Client: The site on this TF-B3 domain-containing protein from Brassicaceae mixes aromatic rings and prolines with charged side chains, many of them on loops. How does a small helical binder cover the greasy parts while satisfying the polar ones?

Target sequence: MARTELCRDKPFDPSHPLNIRVKLKASDTGLSNTLTMPKELVEKNLFPWFSKHRCVKLSQHDSVQLVDLFEYDSKITTTLTMKKEKDGNFKFYGWNNILDQRKFKTGDIIGFWWDKFYDRLNFELLSSA

Starting minibinder, 63 residues: MSDFERYLELLKKKGSPEELRAALRRLMKSGDYDGARDFFKERYGLSAIEASMLLYYYDEDQA

In silico complex, binder last:
Amino acid sequence: MARTELCRDKPFDPSHPLNIRVKLKASDTGLSNTLTMPKELVEKNLFPWFSKHRCVKLSQHDSVQLVDLFEYDSKITTTLTMKKEKDGNFKFYGWNNILDQRKFKTGDIIGFWWDKFYDRLNFELLSSA
Amino acid sequence: MSDFERYLELLKKKGSPEELRAALRRLMKSGDYDGARDFFKERYGLSAIEASMLLYYYDEDQA
């Protein structure tokens, strides 16, 4: 079994752990069915763990990647579609499949971290507004 | 000093390097990585991120 080549060499910096904190905006809890994640957080904290193929695809307009989101408290996995938007930020489509089961609201802070063992994006509520 | 050993030193206020290493050896054999993280969160007060990084450095050190 060939090892998958990662998108980037990860700098080994244990004093700055990979951690994405997103404060939900109204657009993240409305009818768009999307979660928006700033490109800086994605490129710093997700791309180092992604295969080179996935990063190439996510750098293209019209290309998407499936990403499993795992809620740590409920142990529920939901597969969403991740896409780079015209403004360079990233969106996860299908987000309301999660919101329908969890009452996240505008102002909540959610923490995300990549799980290389399970190839999924873990998340949990850090702070309730 | 390996990156794993350096990370164990960063966590020494929460758990001794010897205890963390022994727990990792036991828990990582099963492949229940969620269970291992839960153990470190409950027993040593690690955040989910800290526990995840601990597992990552251990796994890299075993390569």

Consultant: That takes matching shape, charge and hydrogen bonding together. Every structure here is a prediction, and each verdict is computed from the modelled interface rather than measured. Each round is compared with the current lead, initially the starting design.

Client: What happens with D34Y+Y56W in the binder?

Consultant: The pair is predicted to be strongly deleterious. In helix 3, binder Y34 gains packing against target F70 and Y72, but trades the aspartate's salt bridge with R120 for a hydrogen bond. In helix 4, binder W56 loses the tyrosine's hydrogen bonds to the backbone of target W114 and K116, and its contact with F117. Extra ring surface seems a poor substitute for those polar links.

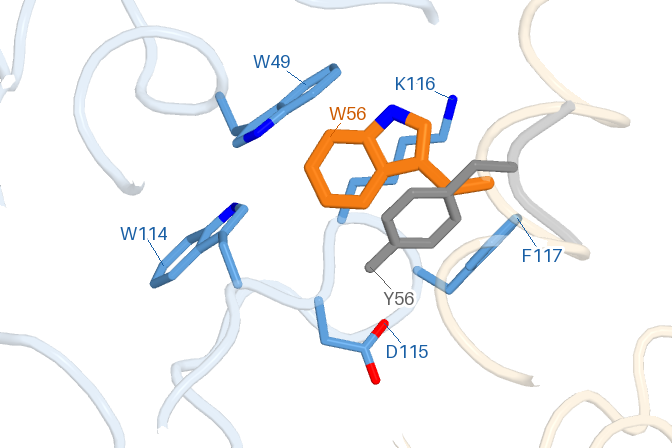
Y56W beside target W49, W114, K116 and F117, with the old side chain gray, the new one orange and target residues blue. The close-ups each come from a single predicted structure, whose polar contacts are dashed; some don't hold up in repeat predictions, and the text doesn't count them.

Client: What about L55Y+Y57L?

Consultant: It comes out far behind in the prediction. In the current lead, binder L55 rests on target F117, and binder Y57 on target F12 and P14. The variant cannot be placed reliably, so there are no new contacts to interpret, and either mutation could be responsible.

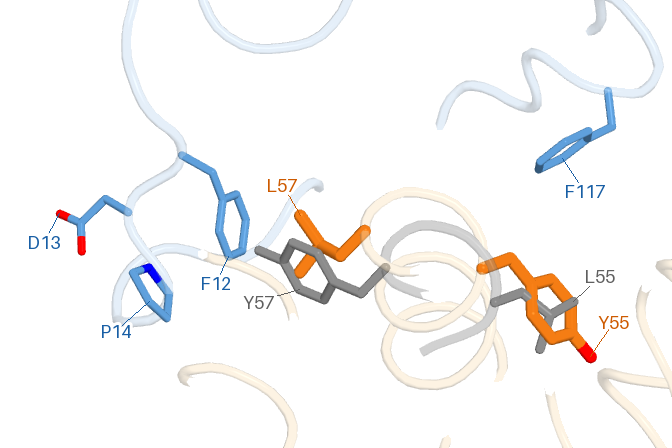
Y57L+L55Y with target F12, P14 and F117.

Client: How does M28K+I49L fare?

Consultant: It is markedly inferior by the score. Binder M28, in helix 2, lies against target F117, whereas the lysine finds no lasting partner. Binder L49 keeps the isoleucine's contact with target W113 and adds N19. Losing a nonpolar neighbor for F117 is a plausible cost, though the two mutations are not separated.

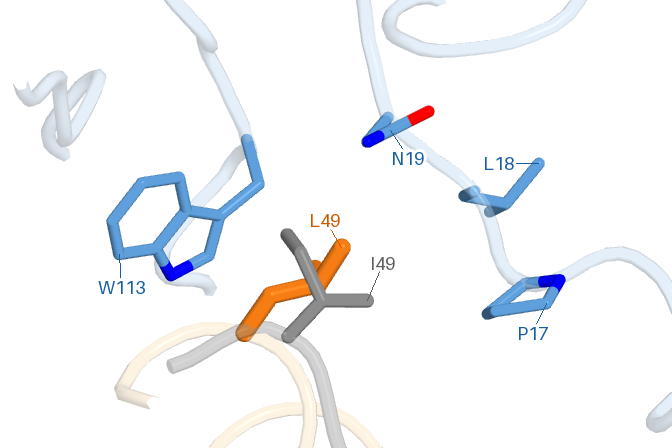
I49L near target N19 and W113.

Client: And I49F+L55M+Y56Q?

Consultant: The predicted effect is positive, and this becomes the current lead. All three sit in helix 4. Binder F49 spans target W113 and L18, while M55 takes over the leucine's contact with target F117. Binder Q56 preserves the hydrogen bonds to the backbone of target W114 and K116, and adds contact with D115. A broader ring at 49 and a slimmer hydrogen-bonding group at 56 may fit better, but the credit belongs to the set.

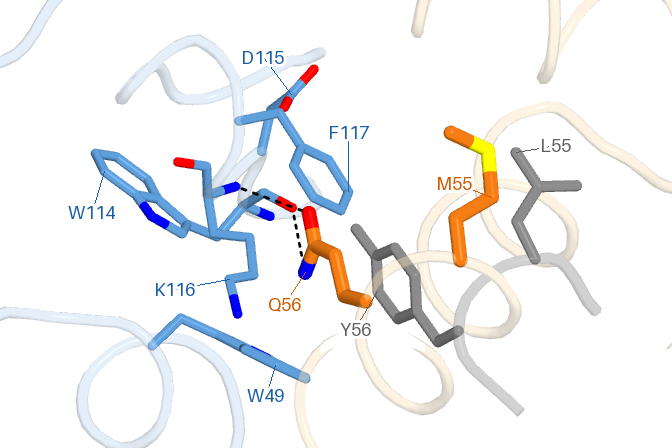
Y56Q+L55M among target W49, W114, D115, K116 and F117.

Client: What does D3T do on that background?

Consultant: It is computed to be favorable and is carried forward. Binder D3, in helix 1, has no consistent contact, and the threonine only grazes target F12, while binder R6 gains packing on target P14. Removing a negative charge may help the helix settle against this loop, which carries target D13, but the contacts are too light to prove it.

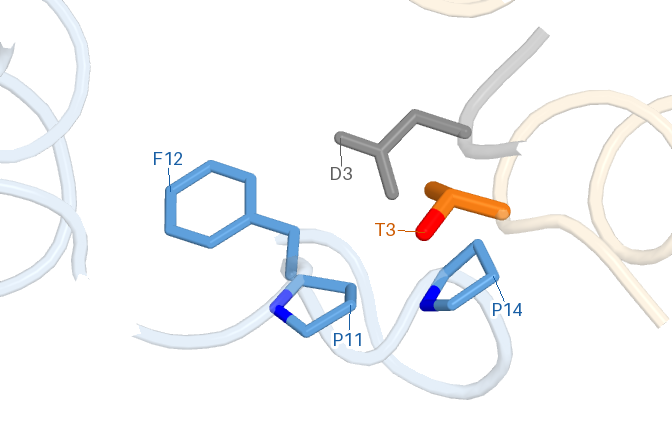
D3T beside target P11, F12 and P14.

Client: Where does Y33I+F49L+D59Q land?

Consultant: Far behind in the prediction. Binder I33 still touches target F117 and Y118, but a backbone hydrogen bond to Y118 disappears, and neighboring binder D34 loses its salt bridge to target R120. Binder L49 falls short of target L18, and Q59 reduces the salt bridge with target K116 to a hydrogen bond. Several anchors are lost together, so no single culprit emerges.

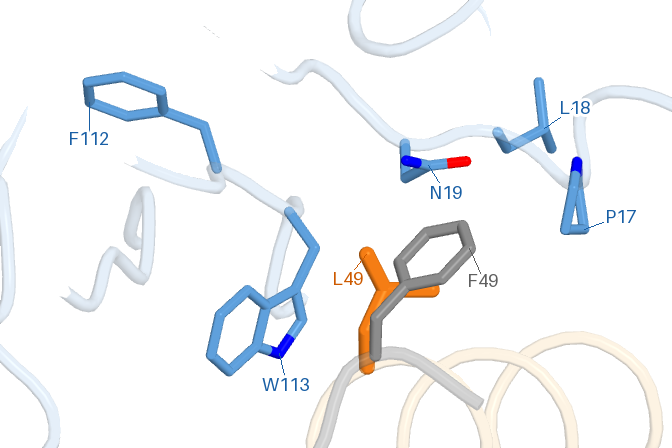
F49L with target L18, N19 and W113.

Client: What is the verdict on T3G+D38K+Y57F?

Consultant: The combination is predicted to be deleterious. Binder K38 gives up the aspartate's hydrogen bond to target Y72 and gains nothing, and G3 only brushes target P14. Binder F57 keeps target F12 and W49 and adds P14 and L18. That wider packing does not rescue the set, perhaps because of the lost hydrogen bond or glycine's tendency to loosen a helix.

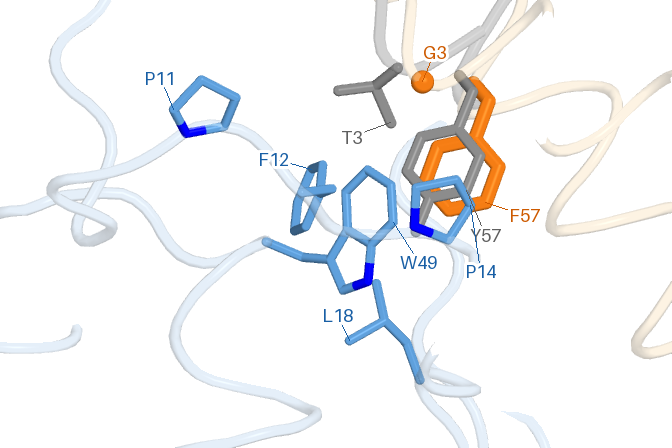
Y57F+T3G near target F12, P14, L18 and W49.

Client: How about Y7S alone?

Consultant: It is inferior by the score. Binder Y7, in helix 1, packs against target P14, which serine can hardly reach. Aromatic faces pair well with proline rings, so the likely cost is leaving that proline less covered.

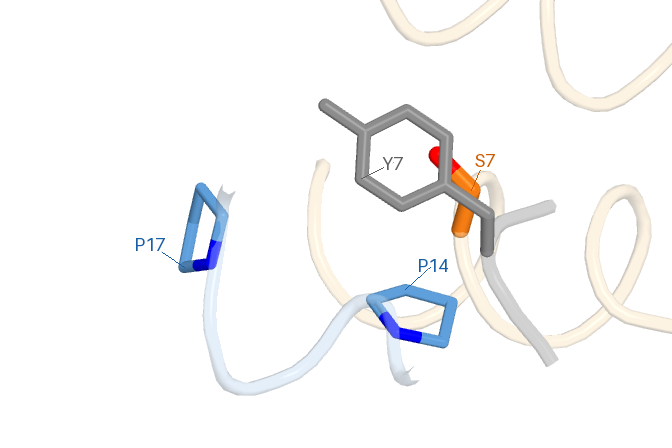
Y7S with target P14 and P17.

Client: What comes of R6L+M53P+Q56M?

Consultant: The predicted effect is strongly negative. Binder L6 still meets target P14, as the arginine does. Binder M56 retains the glutamine's packing, but cannot donate its hydrogen bond to the backbone of target K116. Binder P53 touches target N19 in place of the methionine's faint contacts with W113 and W114. Proline may also distort helix 4, which would fit binder F49 shifting off target L18 toward R21 and G111.

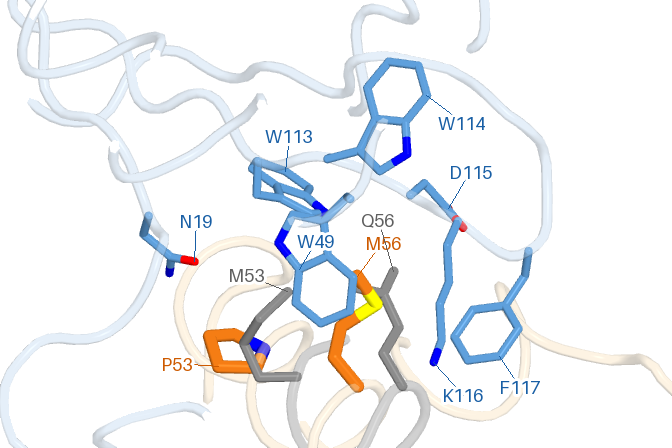
Q56M+M53P around target N19, W49, W113, W114 and K116.

Client: And Y57K?

Consultant: This is computed to be highly unfavorable. Binder Y57 lies against the rings of target F12 and W49, and with lysine the model finds no dependable binding arrangement. Presumably a flexible, charged chain cannot replace a flat ring in that hydrophobic patch.

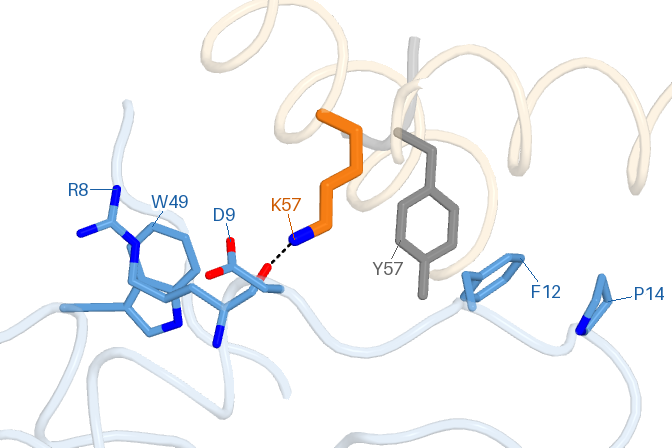
Y57K with target R8, F12, P14 and W49.

Client: What if three residues revert, with T3D+M55L+Q56Y?

Consultant: The variant comes out behind in the prediction. Binder L55 still covers target F117, Y56 hydrogen-bonds to the backbone of target W114 and K116, and D3 touches target P14. Elsewhere, binder R6 leaves target P14 and binder Y57 leaves target W49. Since binder F49 remains, that ring alone does not reproduce the current lead. Undoing D3T could account for some or all of the drop.

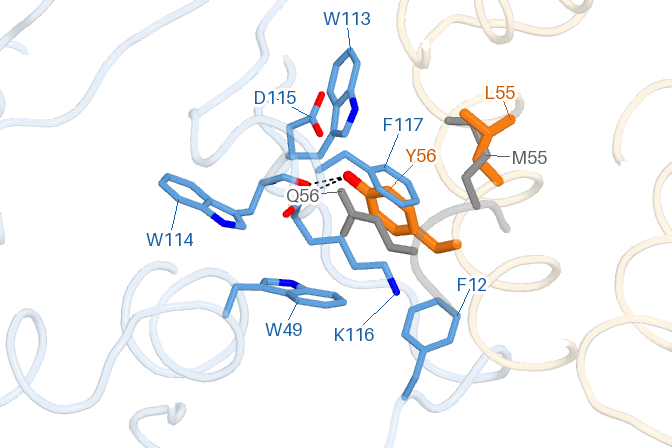
Q56Y+M55L beside target W49, W114, K116 and F117.

Client: What does E60K do?

Consultant: Its predicted effect is negative. Binder E60, toward the end of helix 4, packs against target W49 and forms a salt bridge with K116. Lysine loses the bridge and merely skims target P48 and W49. With target K116 and R8 nearby, an acid appears the better electrostatic match.

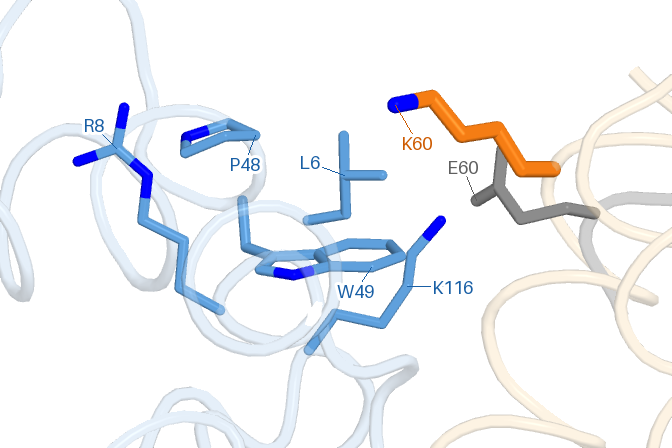
E60K near target R8, P48, W49 and K116.

Client: How does Y33E+K41F+Y57F turn out?

Consultant: It is greatly inferior by the score. In the current lead, binder Y33 lies on target F117 and Y118, K41 on target Y72, and Y57 on target F12 and W49. The variant has no trustworthy placement. Putting a charge against two rings at position 33 is a reasonable suspect, particularly as Y57F appears earlier in a variant that still docks, but this remains an inference.

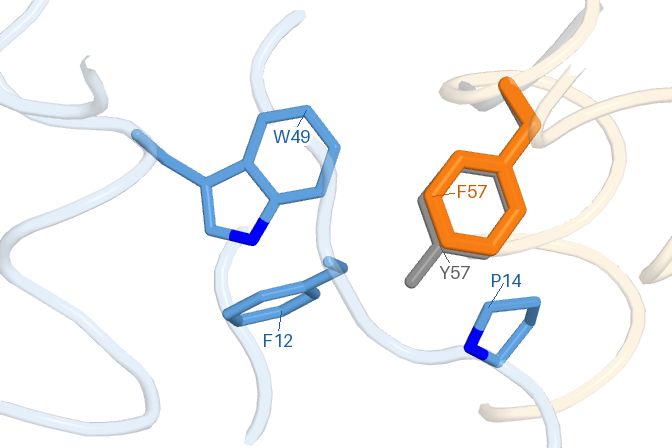
Y57F with target F12, P14 and W49, the variant overlaid on the earlier design's pose.

Client: What about M53V?

Consultant: It is predicted to be strongly deleterious. Binder M53 only lightly touches target W113 and W114, and valine meets target P17 instead. Binder K41 also loses target Y72, and binder E60 its packing on target W49. The local contacts hardly explain so large a drop. Valine is branched close to the backbone and suits helices less well than methionine, so it may disturb the seating of helix 4.

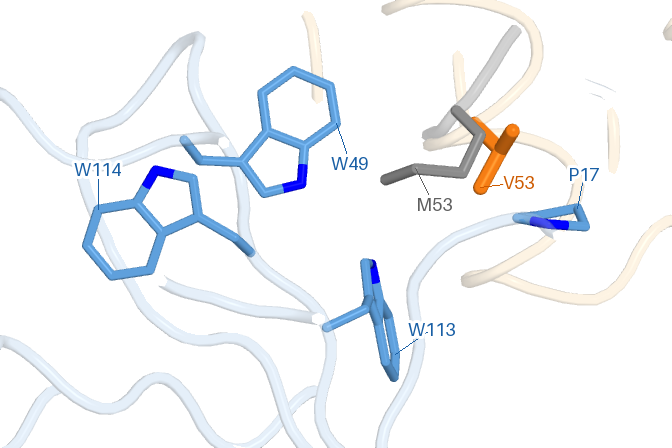
M53V among target P17, W49, W113 and W114.

Client: And A48G+F49M?

Consultant: The pair is computed to be very unfavorable. Binder A48 tucks against target Y72 and W113, and without its methyl group those contacts become marginal. Binder M49 keeps target N19 and W113 and adds G111, but loses L18. Both mutations probably thin the packing around W113, and glycine may destabilize the helix too.

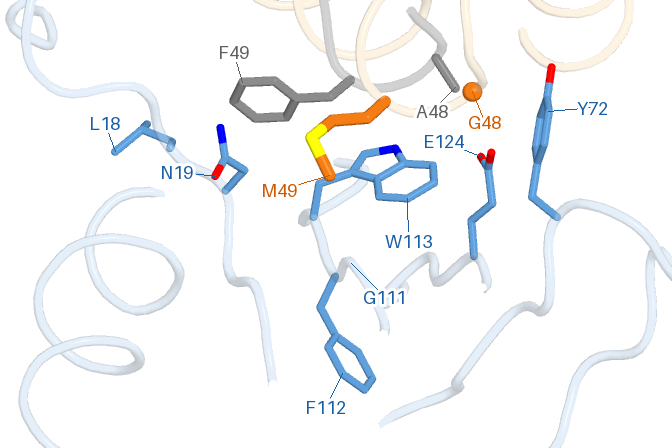
F49M+A48G around target L18, N19, Y72 and W113.

Client: What is the result of L10V+Y58W?

Consultant: It comes out ahead in the prediction and becomes the current lead. Binder L10 packs against target P14 and S15, while valine just grazes P14. Binder position 58 has no persistent target contact with either ring. The gains appear elsewhere: binder T3 hydrogen-bonds to the backbone of target F12, and binder E60 forms a salt bridge with target R3. A small repositioning is possible, but the mutated residues' own contacts do not explain the improvement.

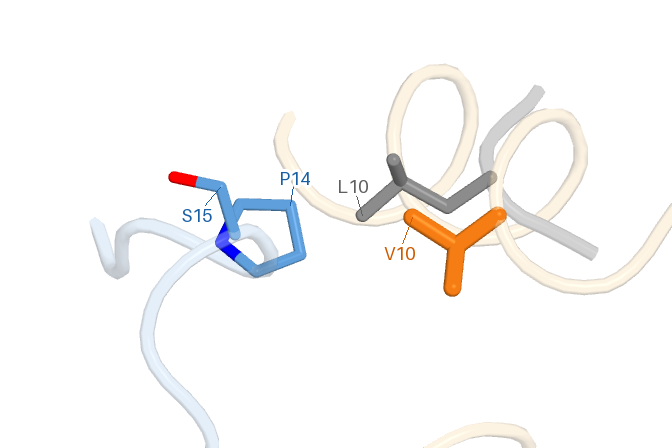
L10V beside target P14 and S15.

Client: How does Y33H+F49I+Q56Y compare?

Consultant: It falls far behind in the prediction. Binder H33 preserves the tyrosine's contacts, but I49 loses target P17 and L18. Binder Y56 keeps the hydrogen bond to the backbone of target W114 while dropping the one to K116. Every round that replaces binder F49 loses target L18 and fares much worse, which suggests the ring's reach matters, although other mutations always accompany it.

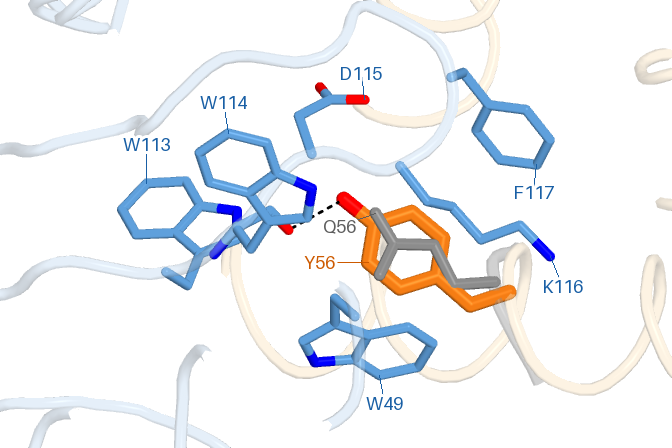
Q56Y with target W49, W114, D115, K116 and F117.

Client: Which design is best overall?

Consultant: The one carrying D3T+L10V+I49F+L55M+Y56Q+Y58W. It is far superior to the start by the score, and its interface is predicted with confidence, though real binding remains unknown.

Final sequence: MSTFERYLEVLKKKGSPEELRAALRRLMKSGDYDGARDFFKERYGLSAFEASMLMQYWDEDQA

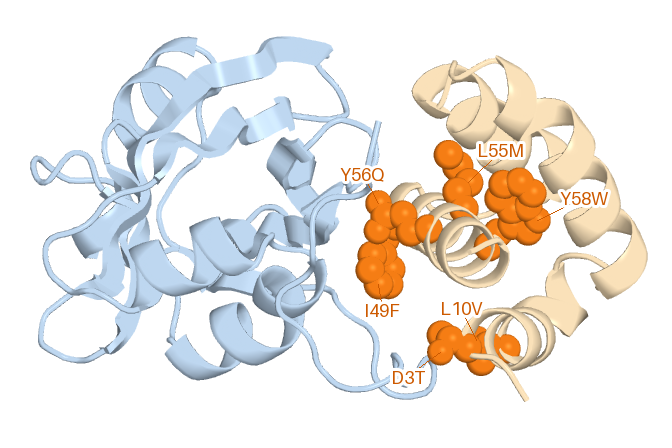
The whole final complex, with the target pale blue, the binder pale orange and side chains that differ from the start as orange spheres.

Client: So what does this target want from a binder?

Consultant: The predictions favor nonpolar cover for its rings, secured by well-placed polar groups. In binder helix 4, that means A48 and a broad F49 against target W113, with S52 hydrogen-bonding to it, and an aromatic residue at 57 against target F12 and W49. Methionine is preferred to valine at binder 53. Binder Q56 supplies hydrogen bonds to the backbone of target W114 and K116, while the acids at binder 59 and 60 pair with target K116 and R3.

Binder M28, Y33 and M55 surround target F117, and binder D34 and R37 form salt bridges with target R120 and D115, respectively. In helix 1, the predictions favor threonine over aspartate at binder 3, and a ring at 7 over target P14.

They argue against lysine at binder 57 or 60 and serine at 7. Less certainly, because the evidence comes from combined mutations, they discourage charges at binder 28 or 33, smaller side chains at 49, glycine or proline within helix 4, and replacements at 56 that give up its hydrogen bonds to the target's backbone.